User: A lysine on my target, an asterid MalT-like TPR region domain-containing protein, pairs with two glutamates of a 69-residue minibinder.

Target: MGAESEQLVLPLFALGNLLIKEGKTTDAENAFLRILNIYKILYGEGDERVGMTMCSLANVKCAEGNVDDAILLYQNALLLLKDSKNVSSNNGRIEKVMIDLAELLHSVGRGKEGRELLEECLLITEQHRGKEHPDTVTHLMNLATSYSRSKNFVEAERLLRTSLKIMSKTVSPDDQSISFPMLNLAVTLYNLDQNEEAEQLALEVLLIREKSFGKDSLPVGEALDCLVSIQSRLGKDDKELLGHLQRVLKIQEKAFGNDSEEYSVLEVDHEIEEYASIIHSALAVDKELQPEKVTKQMLLVDGSF

Starting binder: MTPEEALAKVLRIFKSSPSAPEDEGLNRRFFELLRQYFKAKTPLEKRRFIMAMISVVIERLENAERRAQ

Structure prediction before any mutation:
């Protein structure tokens, strides 16, 4: 006897996803467990719909901060999807689950396992869609990002240049889509200390994105963020650099407001000591800064001081 | 770009760029803004103080350009 009708599945998915956004993770889990039970009764525990519902439960676990539980759910979902009798409807689903799982693996320091999944995605897509398919480019870029996270910038550069070579055969040089691997390459070259080429690429990205997305758009802000860091390293004109920096800050103000979702486009680990030293020097010059406020700020910045 | 990264870049330029007696008011304004930055509670407020500090540094750079002519 089925406890609940399949007609509830779509409303329950919508409810579960809304509840995740509201931070009501227990209620979200209950919604997806109801869907899971409906699908298990109707189609069996091995059905691909059960696997996809487990991916939704993994998203709940991610929202709770239980990343290890999310990884297990994705791994089990992947096994179900690979073993499903309804493989014709799995086009692209397995790869999406593999990409999502790889991201979680990277977040817990298991980046090599994540890279193996991304390499499998690349091989599957090359075999079924060809080496120059847009999905193949996407997988090359995901793999390059994985290498960048492991600070293997030489391999990241190789993959990004391959991506751009493929795209040059299929899209116009001023198509907005080319700016994404191009910016990743600029960031990669910056990390390889090849700053002149990195600047050239970032400037080209900026022009493409200004035209395609508008001068105050987040994609333009990302290009400017990269450009400011490169030009700072190159010792470019301070007035121009400050103008770009002001643009970045204004774009971020509009996009984020009081949110603390901020990120650096470039890796700045080596600059952290420089930031602290510059701030400390500025504080030493101004004797009127209150000691208790300065001490609190320095302790928060130097939680490890 | 985090506020801390932006502040560091502005401070580096402020420290390395030319200053003259005519810039005393700008320098005082800069450190007043820096104090307000450290009092700020939100990233939004911090960004606004940094943008004001940038305007001060640009004006000081323009003064230095005029002196060099």
């Amino acid at each position: 006897m089925g406890a609940e009708s399949e007609q509830l599945v779509l409303p329950l998915f919508a409810l579960g996803n809304l509840l995740i956004k509201e931070g009501k993770t227990t209620d979200a889990e209950n919604a997806f467990l109801r869907i899971l039970n409906i699908y298990k009764i109707l189609y069996g525990e091995g059905d691909e719909r059960v696997g996809m519902t487990m991916c939704s439960l993994a998203n709940v676990k991610c929202a709770e901060g239980n990343v290890d539980d999310a990884i297990l759910l994705y791994q089990n979902a992947l096994l179900l999807l690979k073993d499903s009798k309804n493989v014709s409807s799995n086009n692209g689903r397995i790869e999406k689950v593999m990409i999502d799982l790889a991201e979680l693996l990277h977040s817990v320091g298991r980046g090599k396992e994540g890279r193996e999944l991304l390499e499998e995605c690349l091989l599957i897509t090359e075999q079924h869609r060809g080496k120059e398919h847009p999905d193949t480019v996407t997988h090359l870029m995901n793999l390059a990002t994985s290498y960048s996270r492991s600070k293997n910038f030489v391999e990241a550069e190789r993959l990004l240049r391959t991506s751009l070579k493929i795209m040059s055969k299929t899209v116009s040089p001023d198509d907005q889509s080319i700016s994404f691997p191009m910016l990743n390459l600029a960031v990669t070259l910056y990390n390889l200390d090849q700053n002149e080429e990195a600047e050239q690429l970032a400037l080209e990205v900026l022009l493409i994105r200004e035209k395609s997305f508008g001068k105050d758009s987040l994609p333009v802000g990302e290009a400017l963020d990269c450009l400011v860091s490169i030009q700072s390293r190159l010792g470019k004109d301070d007035k121009e650099l400050l103008g770009h920096l002001q643009r970045v800050l204004k774009i971020q103000e509009k996009a984020f407001g009081n949110d603390s979702e901020e990120y650096s486009v470039l890796e700045v680990d080596h600059e952290i000591e420089e930031y602290a030293s510059i701030i400390h020097s500025a504080l030493a010059v101004d004797k009127e800064l209150q000691p208790e406020k300065v001490t609190k700020q320095m302790l928060l910045v130097d939680g490890s001081f | 770009m985090t506020p801390e990264e932006a502040l560091a870049k502005v401070l580096r330029i402020f420290k390395s760029s030319p200053s003259a007696p005519e810039d005393e008011g700008l320098n005082r304004r800069f450190f007043e803004l820096l104090r307000q930055y450290f009092k700020a509670k939100t990233p939004l407020e911090k960004r606004r103080f940094i943008m004001a500090m940038i305007s001060v540094v640009i004006e000081r750079l323009e003064n230095a350009e005029r002196r060099a002519q």

What surrounds that lysine?

Reply: K239 lies at one end of a helical surface lined by L242, L245 and L249, which binder helices 1 and 3 cover. Residues numbered above 69 are always the target's. All structures and outcomes here are predicted rather than measured.

User: What does E5K do?

Reply: E5, in helix 1, hydrogen-bonds to S264. The mutation is predicted to be beneficial and is kept. K5 only grazes S264, E267 and E271, but positive charge probably suits this acidic neighbourhood better.

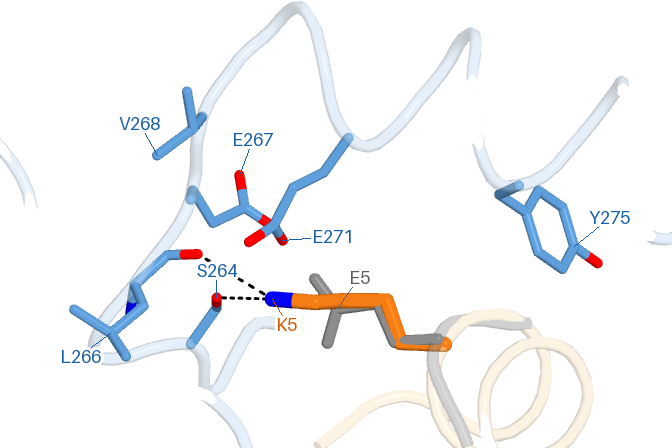
E5K near S264, E267 and E271, with the old side chain gray, the new one orange and target residues blue. Here and below, any dashes link polar atoms that lie close in one sampled model; the text counts only contacts that most of the models share.

User: And F31M?

Reply: F31, in helix 2, rests on D286 and L289. The prediction is neutral, so phenylalanine stays. Methionine touches only D286, suggesting that the L289 contact adds little.

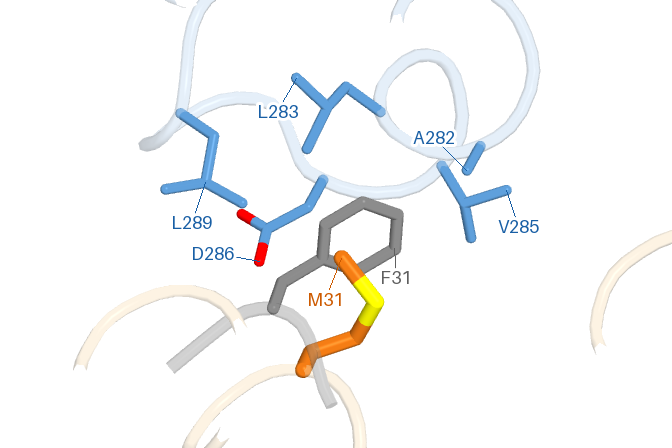
F31M beside target D286 and L289.

User: What about R47Y?

Reply: R47, in helix 3, lies against L249 and Q252 and hydrogen-bonds to the G257 backbone. Replacing it is predicted to be deleterious. Tyrosine retains only L249, and binder L44 loses G257 and N258, so the ring may fit poorly here.

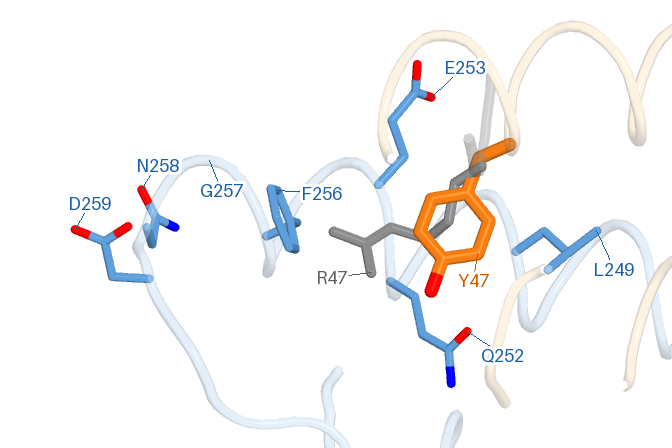
R47Y with target L249, Q252 and G257.

User: How does F31N fare?

Reply: F31 still contacts D286 and L289. This variant is predicted to be beneficial and becomes the best design so far. Asparagine hardly reaches D286, but binder R35 gains a salt bridge to it, perhaps helped by having a smaller, polar neighbour.

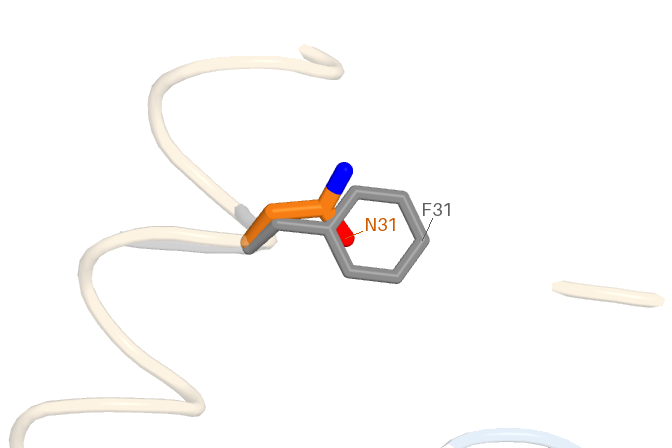
F31N, with the old binder laid onto the new pose.

User: What happens with K9R?

Reply: K9, in helix 1, leans on V228. The swap is predicted to be neutral and is not kept. Arginine adds a hydrogen bond to S229 and a salt bridge to E271, possibly offset by binder T42 losing N258.

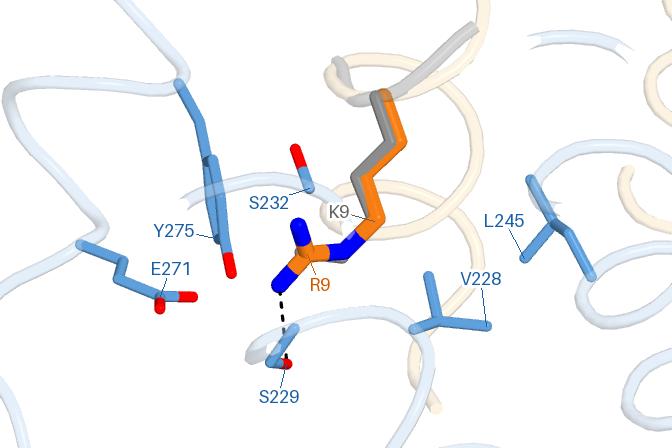
K9R among target V228, S229 and E271.

User: And R47Y with N31 in place?

Reply: R47 now has a salt bridge to E262 alongside its earlier contacts. Again the prediction is deleterious. Tyrosine touches L249 and hydrogen-bonds to Q252, which apparently does not make up for its rigid bulk or the lost G257 and E262 links.

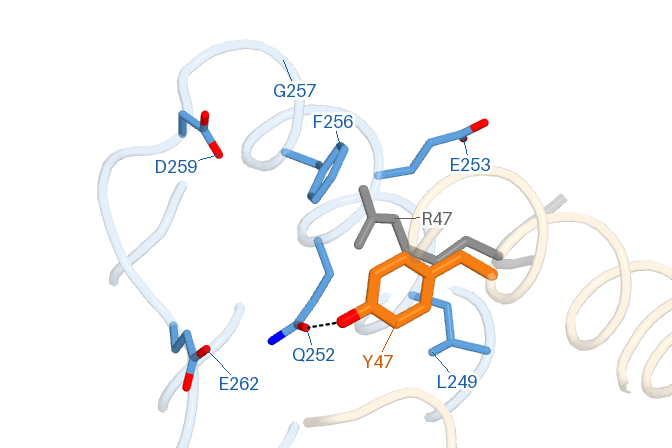
R47Y with target Q252, G257 and E262.

User: What does E4F change?

Reply: E4 sits against V301 and F305. Phenylalanine is predicted to be deleterious. It reaches I272, Y275, A276 and I279 while binder L11 loses I278, so the ring may disturb existing packing.

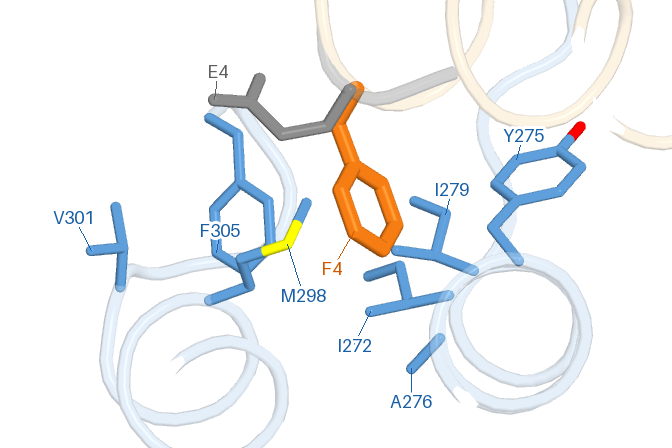
E4F near target Y275, I279, V301 and F305.

User: And M1S?

Reply: M1, in the terminal loop, nestles against D225, L245 and V248, and its backbone hydrogen-bonds to D225, Q252 and Y263. The mutation is predicted to be strongly deleterious. Serine keeps only the Q252 bond, suggesting that the long nonpolar side chain anchors this end.

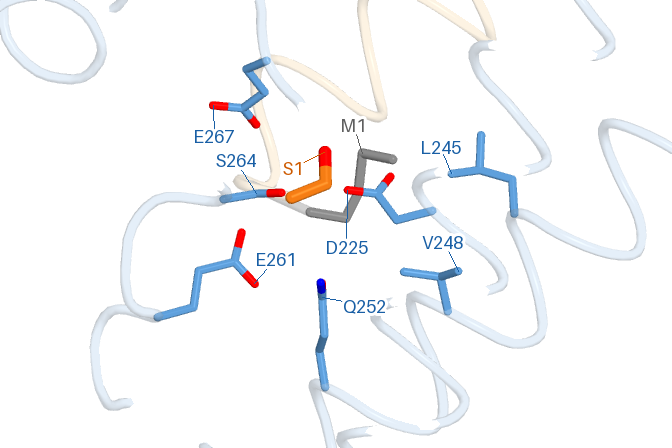
M1S with target D225, L245, V248 and Q252.

User: How about K9I/N31M/R47T?

Reply: K9 touches V228, N31 grazes D286, and R47 engages L249, Q252, G257 and E262. Together the mutations are predicted to be beneficial, and all carry forward. The binder repositions, with I9 on S232, L241 and L245, M31 on V294, and T47 on L249. Isoleucine plausibly suits the leucine surface, but no single mutation can take the credit.

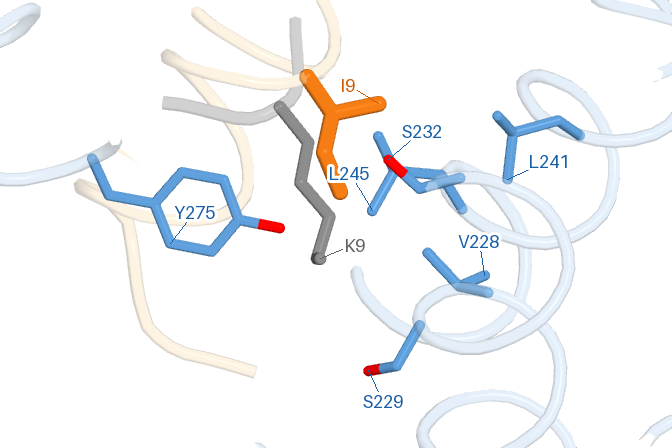
K9I with target S232, L241 and L245.

User: What does M1E do to that design?

Reply: M1 contacts D225, V228, L245 and V248. The predicted effect is strongly deleterious. Glutamate finds no stable partner and the binder moves, probably because its charge suits neither the nonpolar pocket nor D225.

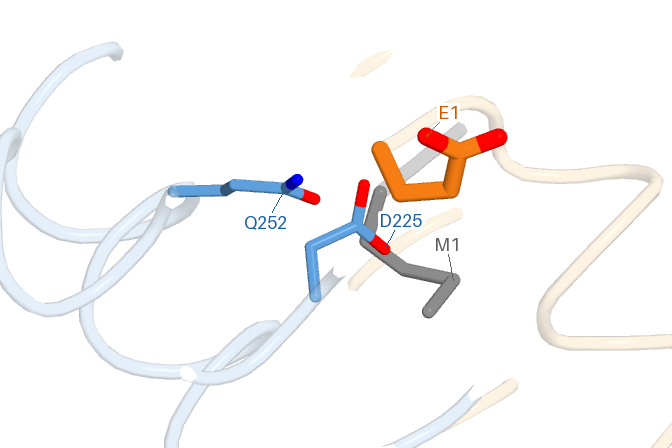
M1E near target D225 and Q252, with the old binder laid onto the new pose.

User: And I13G?

Reply: I13, in helix 1, covers D238, L241 and L242. Glycine is predicted to be deleterious. It merely brushes D237 in an altered pose, and likely both uncovers the leucines and loosens the helix.

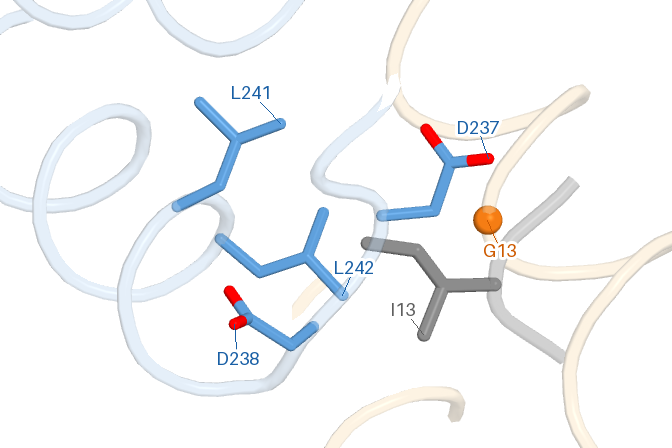
I13G with target D237, D238, L241 and L242.

User: What about F38K?

Reply: F38, in helix 2, has no consistent target contact in the best design so far. This mutation is predicted to be neutral and is left out. The binder shifts, but lysine also finds no partner, which may explain the tolerance.

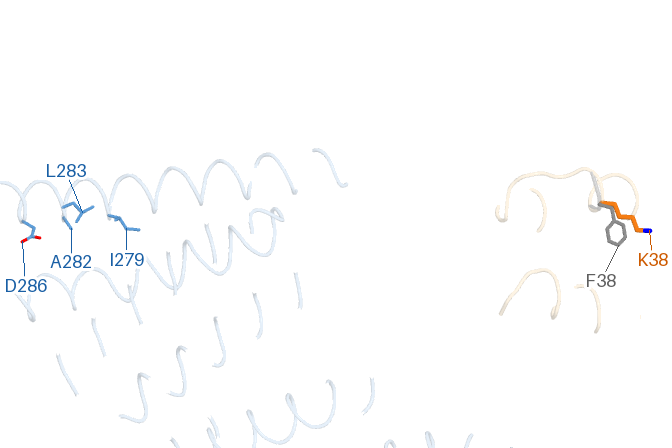
F38K near target I279, L283 and D286.

User: How does A6Q/I50M/S55A compare?

Reply: A6, in helix 1, fits against L245 and L249. In helix 3, I50 touches L249 and S55 hydrogen-bonds to Q246. The combination is predicted to be deleterious. In a shifted pose, Q6 keeps only L245, M50 still meets L249, and A55 loses the hydrogen bond. Crowding at position 6 or the missing bond could be responsible, but neither is isolated.

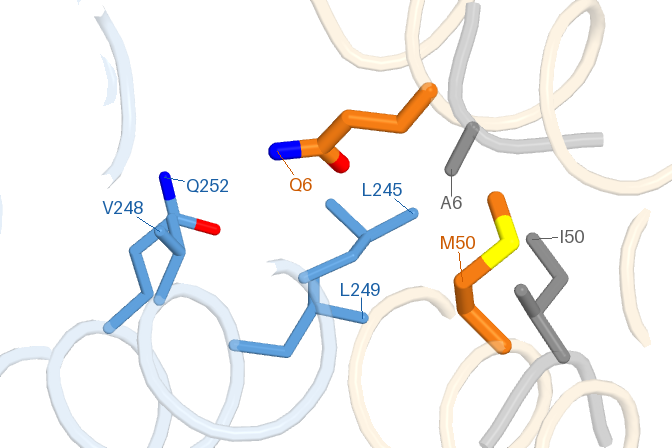
A6Q/I50M beside target L245 and L249.

User: And L61I?

Reply: L61, in helix 3, rests on D238 and K239. The prediction is neutral, and leucine stays. Isoleucine holds only K239 as the binder shifts, so a similar nonpolar side chain seems sufficient at this edge.

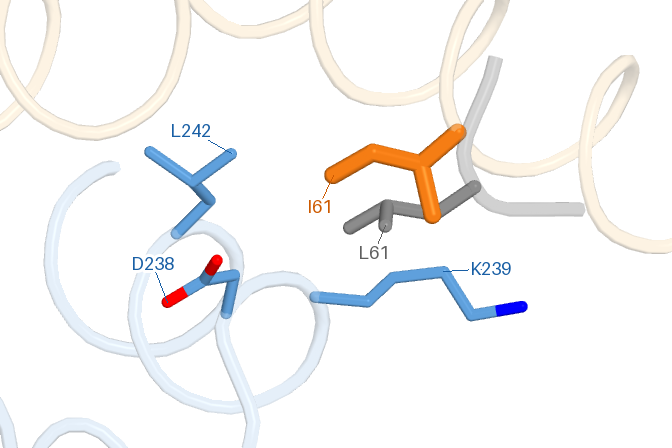
L61I with target D238 and K239.

User: What happens with I9Q/I13K/F38V?

Reply: I9 contacts S232, L241 and L245, I13 contacts D238, L241 and L242, and F38 has no steady partner. This set is predicted to be strongly deleterious. The binder cannot be placed reliably, so its contacts are unknown. Polar groups facing the leucines are a plausible cause, though the mutations are not separated.

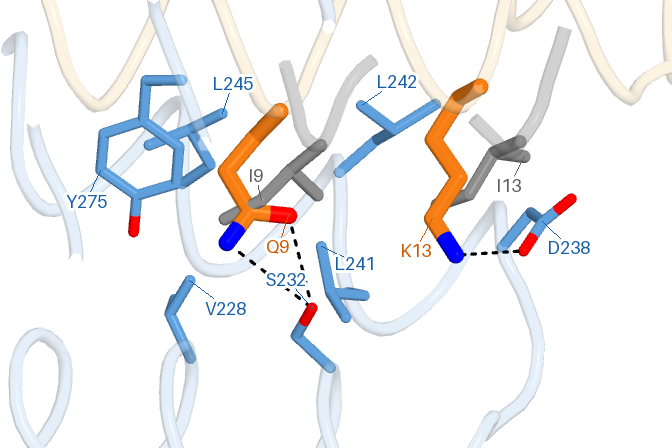
I9Q/I13K with target L241, L242 and L245.

User: What about E62P?

Reply: E62, late in helix 3, forms a salt bridge with K239. Proline is predicted to be neutral and is not adopted. It makes no lasting contact, and binder E65 also loses K239 as the pose changes. These bridges may matter little, or new contacts with L289 and M298 may compensate.

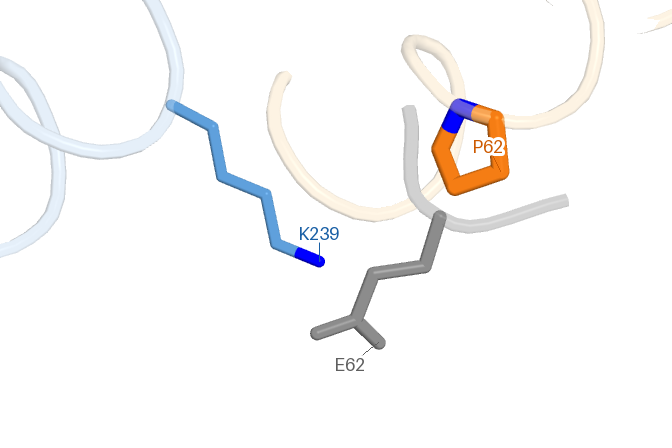
E62P beside target K239.

User: And I13R/R48N/I54L?

Reply: I13 covers D238, L241 and L242. In helix 3, R48 pairs with E253, and I54 sits on L242, L245 and Q246. The combined change is predicted to be strongly deleterious. No dependable pose emerges, so contacts cannot explain it. Arginine may be a poor match for the leucines, but the other mutations could contribute.

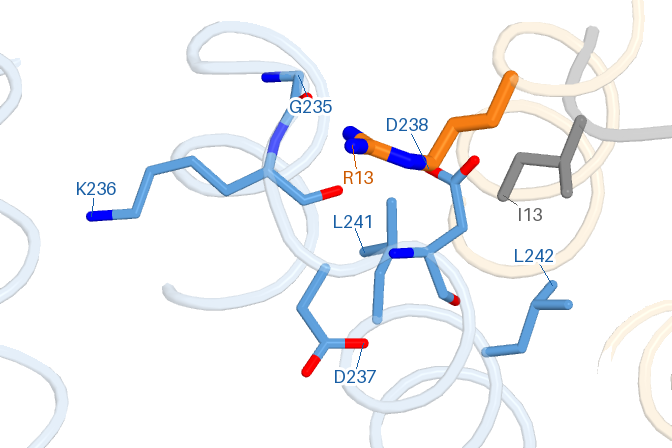
I13R near target D238, L241 and L242, with the variant laid onto the earlier design's pose.

User: Which design ranks highest overall?

Reply: The one carrying E5K/K9I/F31M/R47T relative to the start. Together these are predicted to be strongly beneficial, and the interface is modelled with confidence.

Its sequence: MTPEKALAIVLRIFKSSPSAPEDEGLNRRFMELLRQYFKAKTPLEKTRFIMAMISVVIERLENAERRAQ

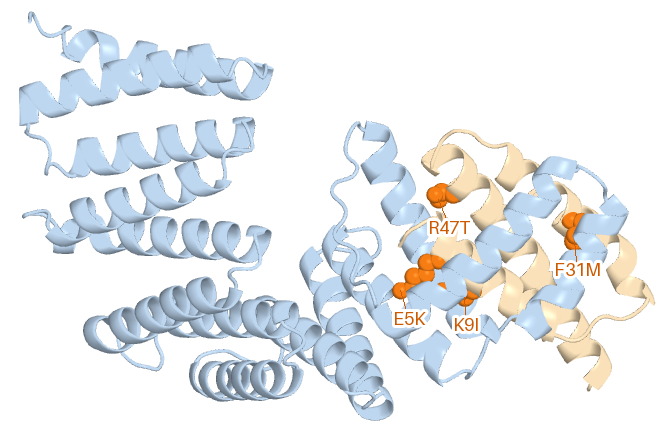
The final complex, with the target pale blue, the binder pale orange and side chains that differ from the start as orange spheres.

User: What does this target want from a binder?

Reply: The predictions favor nonpolar cover over target L241, L242, L245, V248 and L249. The clearest cases are the binder's long M1 and branched I13. A small A6, along with I9, I50 and I54, completes that surface, while S55 and R48 supply polar partners for Q246 and E253, although support for these comes only from contacts and combined mutations. Lysine is preferred to glutamate at position 5.

Binder positions 31, 38, 61 and 62 tolerate the substitutions tried, and asparagine beats phenylalanine at 31 as a single change. The predictions disfavor serine or glutamate at 1, glycine at 13, phenylalanine at 4, tyrosine at 47, and combinations that put charge at 13, facing the target's leucines.